# Reviewing a minibinder against a Bacillota carrier domain

The target is a carrier domain-containing protein from Bacillota, and this sequence may be a single domain of it. Its site is a mostly helical surface that combines a hydrophobic patch with several acidic side chains.

Target sequence: MNIKKYEVYKMMANILNVEINQISKINYDDDFANYGMTSILAIKLVVMLEEKYNFEFHDSDLLFDKFNTFNKLFALLESY

Starting design, 66 residues: MDEELERLAIKAIRKMRRIIRKKRKREEEEEEDEEEEEELEEELEELKDIIDYLWFYRAQLEEENR

This is the structural model for those sequences.
Amino acid sequence: MNIKKYEVYKMMANILNVEINQISKINYDDDFANYGMTSILAIKLVVMLEEKYNFEFHDSDLLFDKFNTFNKLFALLESY
Amino acid sequence: MDEELERLAIKAIRKMRRIIRKKRKREEEEEEDEEEEEELEEELEELKDIIDYLWFYRAQLEEENR
Repeated sequence: MNIKKYEVYKMMANILNVEINQISKINYDDDFANYGMTSILAIKLVVMLEEKYNFEFHDSDLLFDKFNTFNKLFALLESY
Repeated sequence: MDEELERLAIKAIRKMRRIIRKKRKREEEEEEDEEEEEELEEELEELKDIIDYLWFYRAQLEEENR
């Protein structure tokens, strides 16, 4: 699917309770855990993406190491 | 750590996703059953402990493989 990066930045900013400027500066290979991402927050992100783009992640893709950086996350989303 | 631990993690994550979906739908529909909301929060807290443990273990495995 085609994902607008700004929309994902907004979801992340909401989830992590930070300003979107701080999200847009994250290195695309940096682990989200370094910015406060936790298991509950990661699954909130998953649910928000599924609802926004009307799809469901496969079970094996729900593991955090599959989408814990922007490069991984966007590559994963493009595979749907 | 092995495939059974991974399966356990996926099952816990699927359950957490189901709870979060339910909570989001309840908010959208403005449902205010306090007892049900409290039950969902308790269930989330239990799952959080399990998933955080498994999450930490997986991060450790990746560092060891590197």

The binder's first helix covers target I40, I43, V47, L62 and L63 and pairs arginines with target E50, E51, E56 and D59. Its second helix lies near target S39, F64 and D65. Each trial makes replacements in the reference, meaning the best binder so far, and is compared with it. All structures and effects described here are predictions from a structural model, unverified by experiment.

## Trial 1: R14K + W55Y

R14K + W55Y is computed to be favorable, and this variant becomes the reference. Binder K14 keeps the salt bridge to target D59 and adds packing against target L62. Binder Y55 gives up the tryptophan's contacts with target S39 and A42, but stays against target F64 and hydrogen bonds to its backbone. Binder I51 loosens from target S39. Either replacement could account for the gain.

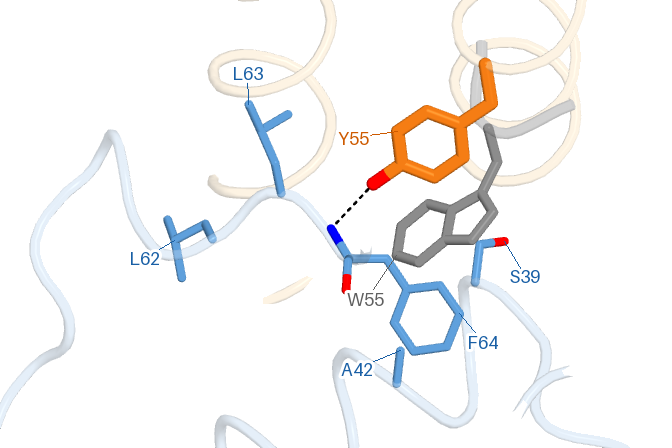
W55Y is shown near target S39, A42 and F64, with the old side chain gray, the new one orange and target residues blue. The close-ups each come from a single predicted structure, whose polar contacts are dashed; the text counts only contacts that most of the models share.

## Trial 2: I20L + Y55H

Predicted affinity is lower with I20L + Y55H. Binder L20 still meets target I43 and K44 but no longer reaches V47. The smaller, more polar H55 makes no steady contact, losing both the packing and the hydrogen bond at target F64. Both helices give up hydrophobic contact, so the cost may be shared.

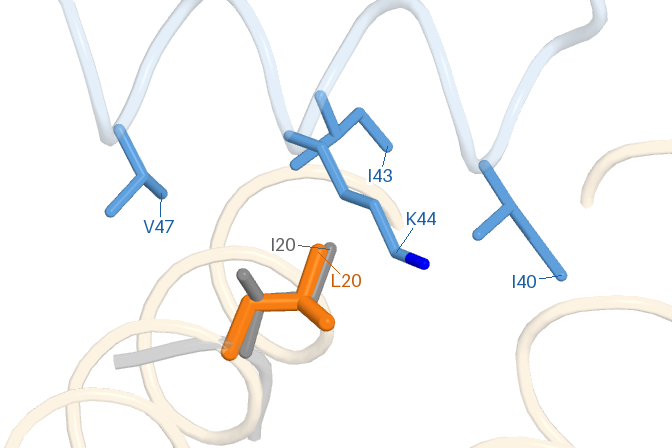
I20L is shown with target I40, I43, K44 and V47.

## Trial 3: I10L + R21F

I10L + R21F ranks far lower than the reference. The model cannot place this binder with confidence, so its contacts are unknown. In the reference, binder I10 rests on target D59 and L63, while binder R21 lies against target V47 and forms salt bridges with E50 and E56. Phenylalanine cannot pair with those acids, a plausible cause, although I10L may contribute.

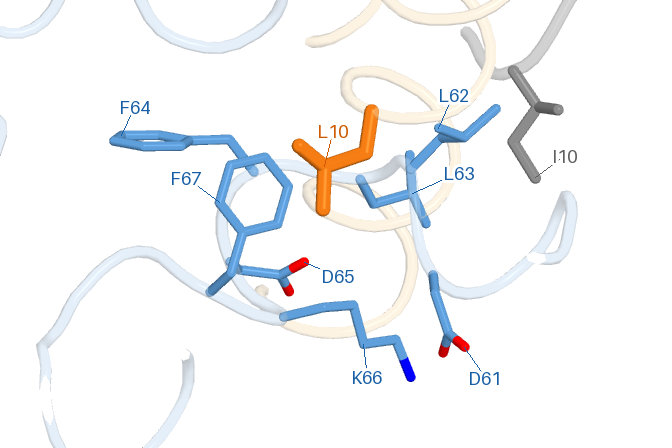
I10L is shown near target L62, L63 and F64, with the variant laid onto the reference pose.

## Trial 4: D52L + Y55L

D52L + Y55L is predicted to destabilize the complex. Neither leucine keeps steady contact with the target. Binder D52's hydrogen bond to target S39 disappears, as do Y55's contacts with target F64 and the salt bridge from binder R58 to target D65. The second helix appears to lose much of its hold.

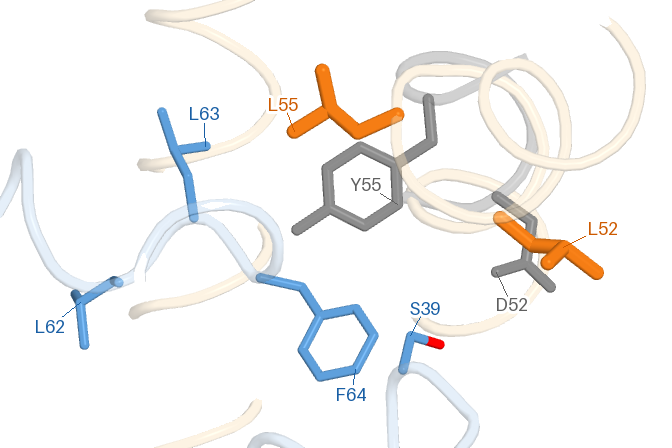
D52L + Y55L is shown with target S39, L62, L63 and F64.

## Trial 5: I13L + I51M

I13L + I51M scores about level with the reference, which stays in place. Binder L13 covers the same target residues as isoleucine, I43, L62 and L63, and the longer binder M51 packs against target S39. Nearby gains include a hydrogen bond from binder R17 to the target F57 backbone, but binder K14 leaves target L62 and binder Y55 loses its hydrogen bond. These changes may cancel.

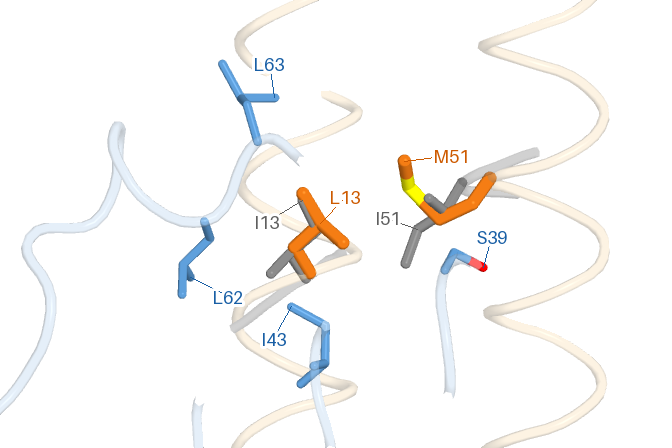
I13L + I51M is shown with target S39, I43, L62 and L63.

## Trial 6: E6I + R24M

Predicted affinity is essentially unchanged by E6I + R24M, and the pair is not kept. Binder I6 only grazes target L63, where glutamate packed. Binder M24 trades the salt bridge with target E51 for hydrophobic contact with V47, while binder I13 and I51 both reach target F64. The E51 salt bridge seems dispensable, at least when other packing is gained.

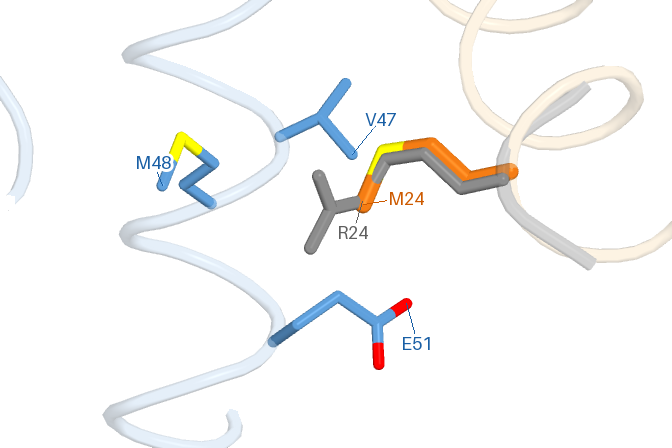
R24M is shown with target V47, M48 and E51.

## Trial 7: I13Y + I51S

I13Y + I51S is computed to be unfavorable. Binder Y13 retains contact with target I43, L62 and L63, and binder S51 is as marginal at target S39 as isoleucine was. Binder R17 gains polar contacts, but binder I20 leaves target K44 and binder Y55 loses its hydrogen bond. The bulky tyrosine may disturb the fit, though the contacts give no clear explanation.

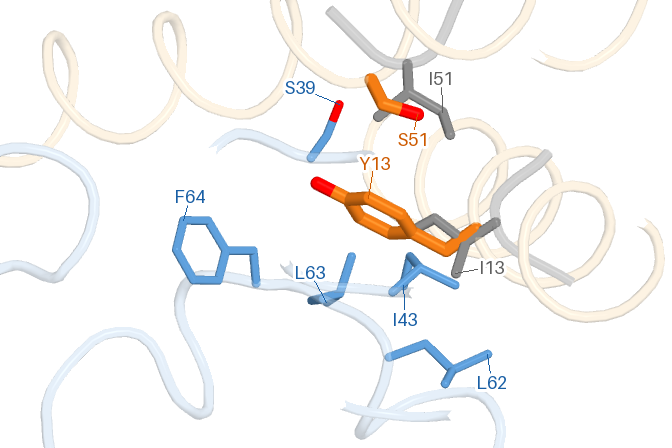
I13Y + I51S is shown with target S39, I43, L62, L63 and F64.

## Trial 8: R17F + L44I

R17F + L44I scores far below the reference. Binder F17 packs broadly on target I43, V46, V47 and L62, but the arginine's salt bridge to target E50 is gone, and binder R21 loses its bridge to target E56. Binder I44 touches target I40 just as leucine did. This suggests that extra hydrophobic contact cannot make up for lost charge pairing here.

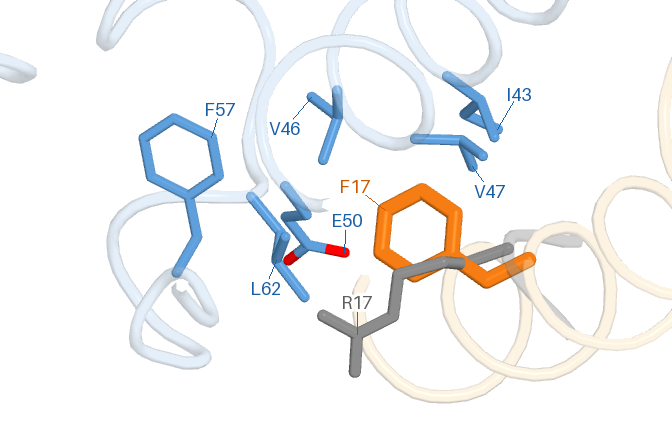
R17F is shown with target I43, V46, V47, E50 and L62.

## Trial 9: E6M + R21A

With E6M + R21A, predicted affinity is much lower. No reliable pose emerges. Binder E6 had packed on target L63, and alanine at binder position 21 has neither the reach nor the charge for target E50 and E56. Since position 6 accepted isoleucine in trial 6, the loss of R21 is the likelier cause.

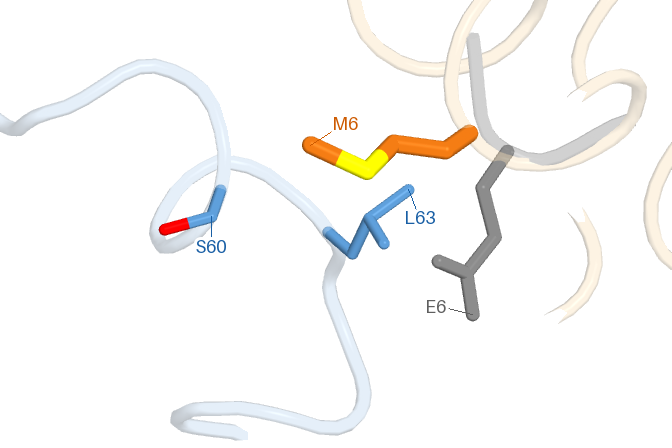
E6M is shown near target S60 and L63, with the variant laid onto the reference pose.

## Trial 10: I10D + I13A

I10D + I13A is predicted to destabilize the complex greatly. Binder D10 falls away from target D59 and L63, and its negative charge is a poor match for D59. Binder A13 keeps target L62 but cannot span to I43 and L63. Binder A9 picks up target L63 and binder R17 gains polar contacts, apparently too little to offset the thinned hydrophobic face.

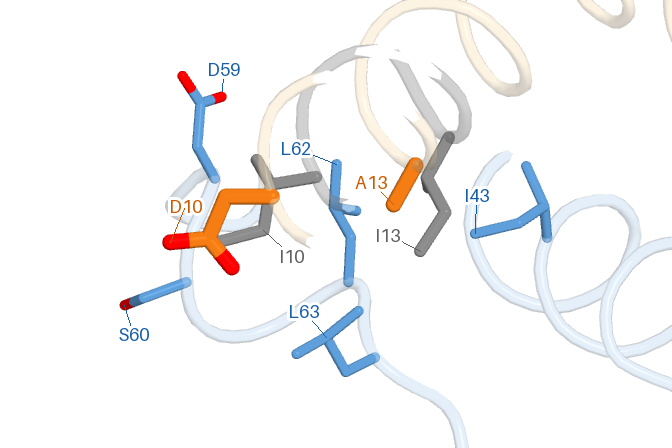
I10D + I13A is shown with target I43, D59, L62 and L63.

## Trial 11: R24Y + Y55L

R24Y + Y55L ranks about the same as the reference and is not carried forward. Binder Y24 exchanges the target E51 salt bridge for packing on V47 and M48, echoing trial 6. Binder L55 lacks the hydrogen bond but this time stays against target F64, joined by binder I51 and by I13, which leaves target L63. Leucine therefore seems tolerable at position 55, pointing to D52L, or the combination, as the problem in trial 4.

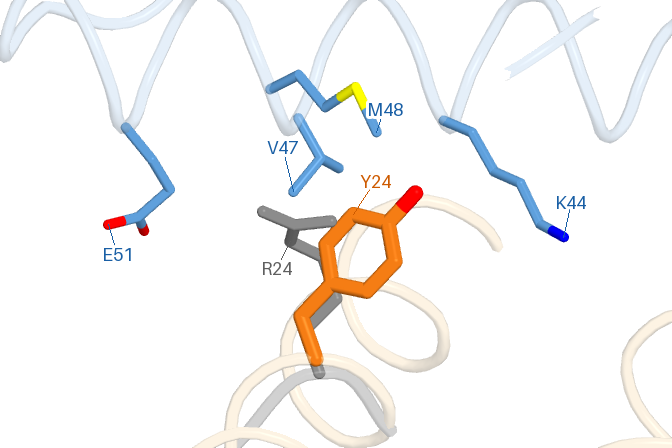
R24Y is shown with target K44, V47, M48 and E51.

## Trial 12: E6L + I13Y

E6L + I13Y is computed to be strongly unfavorable. The binder shifts on the target. Binder L6 retains target L63, but binder Y13 moves from target I43, L62 and L63 over to V47, and binder Y55 loses target F64 altogether. Together with trial 7, this suggests that tyrosine is too large to sit comfortably at position 13.

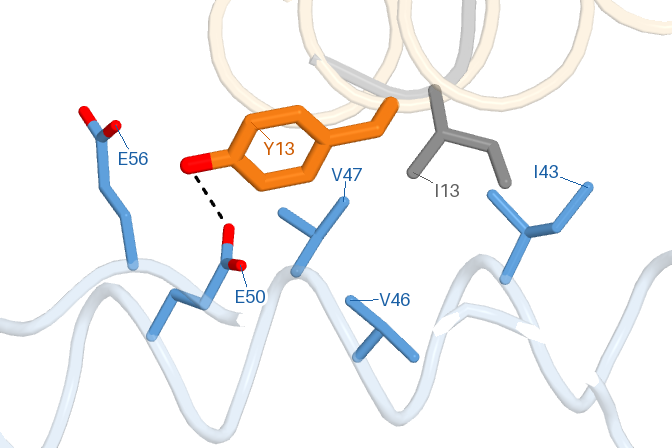
I13Y is shown near target I43, V46, V47 and E50, with the old binder laid onto the new pose.

## Trial 13: K14R + R21L

K14R + R21L ranks much lower. Binder R14, the starting residue, keeps the salt bridge to target D59 but not the lysine's packing. Binder L21 holds on to target V47 while losing the bridges to E50 and E56, and binder R24 and I51 add some packing. Every uncharged residue tried at position 21 accompanies a large drop, so its charge probably matters, although no variant isolates it.

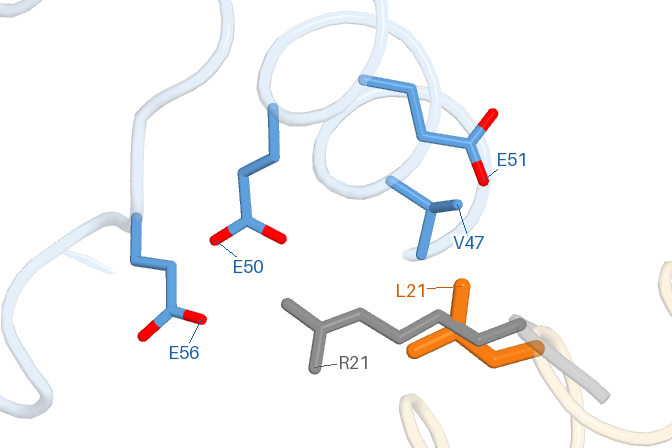
R21L is shown with target V47, E50, E51 and E56.

## Trial 14: R17Q + I20V

R17Q + I20V scores well below the reference, a large drop that leaves the pose uncertain. Glutamine is polar but cannot reproduce binder R17's salt bridge to target E50. Valine offers less surface than binder I20 presented to target I43, K44 and V47. The missing charge fits trial 8, but reduced packing could also contribute.

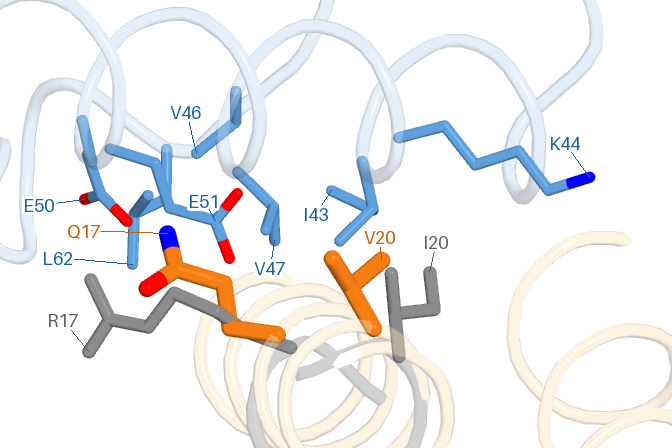
R17Q + I20V is shown near target I43, K44, V47 and E50, with the variant laid onto the reference pose.

## Trial 15: D2M + K48G

D2M + K48G is predicted to stabilize the complex and becomes the new reference. Binder position 2 has no steady target contact before or after. Binder K48 packed on target I40, whereas G48 only brushes S39 and I40. Binder R17 adds packing on target E56. Removing the lysine may let the helices settle, but the contacts do not establish why the pair helps.

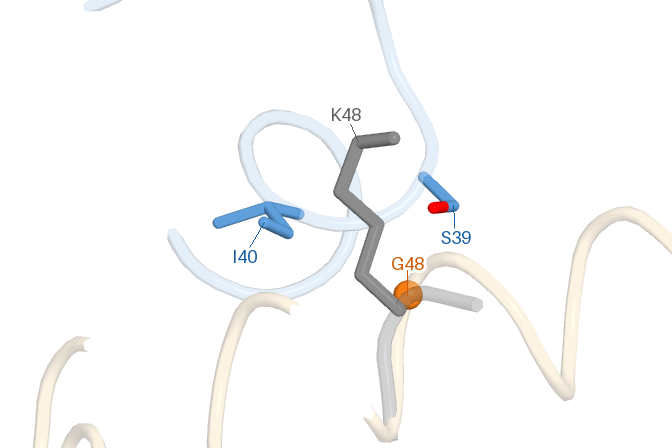
K48G is shown with target S39 and I40.

## Trial 16: M1S + Y57Q

Predicted affinity is higher with M1S + Y57Q, and both replacements are kept. Binder position 1 is at the chain's start and position 57 is in the second helix. Neither makes steady target contact before or after, so interface contacts do not explain the gain.

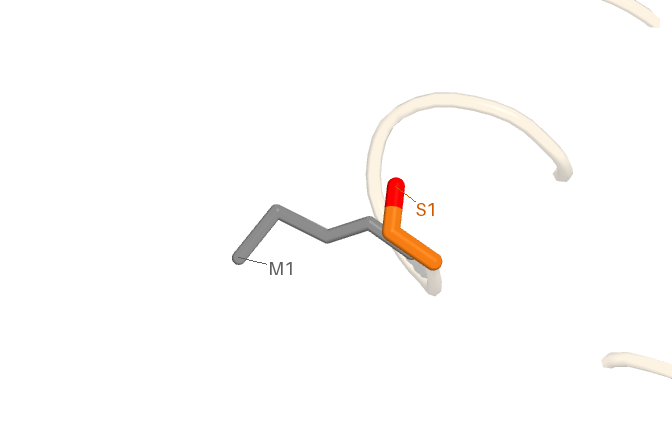
M1S is shown with no target residue close enough to be drawn.

## The resulting design

The best design is that of trial 16, carrying M1S + D2M + R14K + K48G + W55Y + Y57Q. It ranks far higher than the start, and its modelled interface is confident.

Final sequence: SMEELERLAIKAIKKMRRIIRKKRKREEEEEEDEEEEEELEEELEELGDIIDYLYFQRAQLEEENR

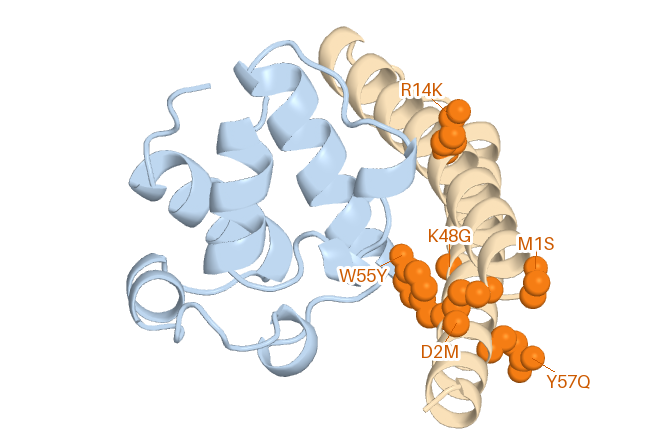
The final complex is shown with the target pale blue, the binder pale orange and side chains that differ from the start as orange spheres.

## What this target wants

The predictions favor a first helix that combines aliphatic packing with positive charge, though paired replacements make each position's role an inference. Binder R17 and R21 appear central, pairing with target E50 and, for R21, E56. Binder K14 serves target D59 and L62. Isoleucines at binder positions 10, 13 and 20 cover the patch formed by target I43, V47, L62 and L63, with binder M16 on target I40 and I43. Position 13 also accepts leucine, and position 24 tolerates methionine or tyrosine.

On the second helix, the predictions favor keeping binder D52 for target S39, R58 for target D65, and a side chain at position 55 that stays against target F64, as tyrosine does. Binder position 48 needs no long side chain. Binder E62 remains near the like-charged target D65, an untested place for improvement.

The changes to avoid, on these predictions, are uncharged residues at binder positions 17 and 21, tyrosine at 13, and replacements that thin the hydrophobic face at 10, 13 and 20.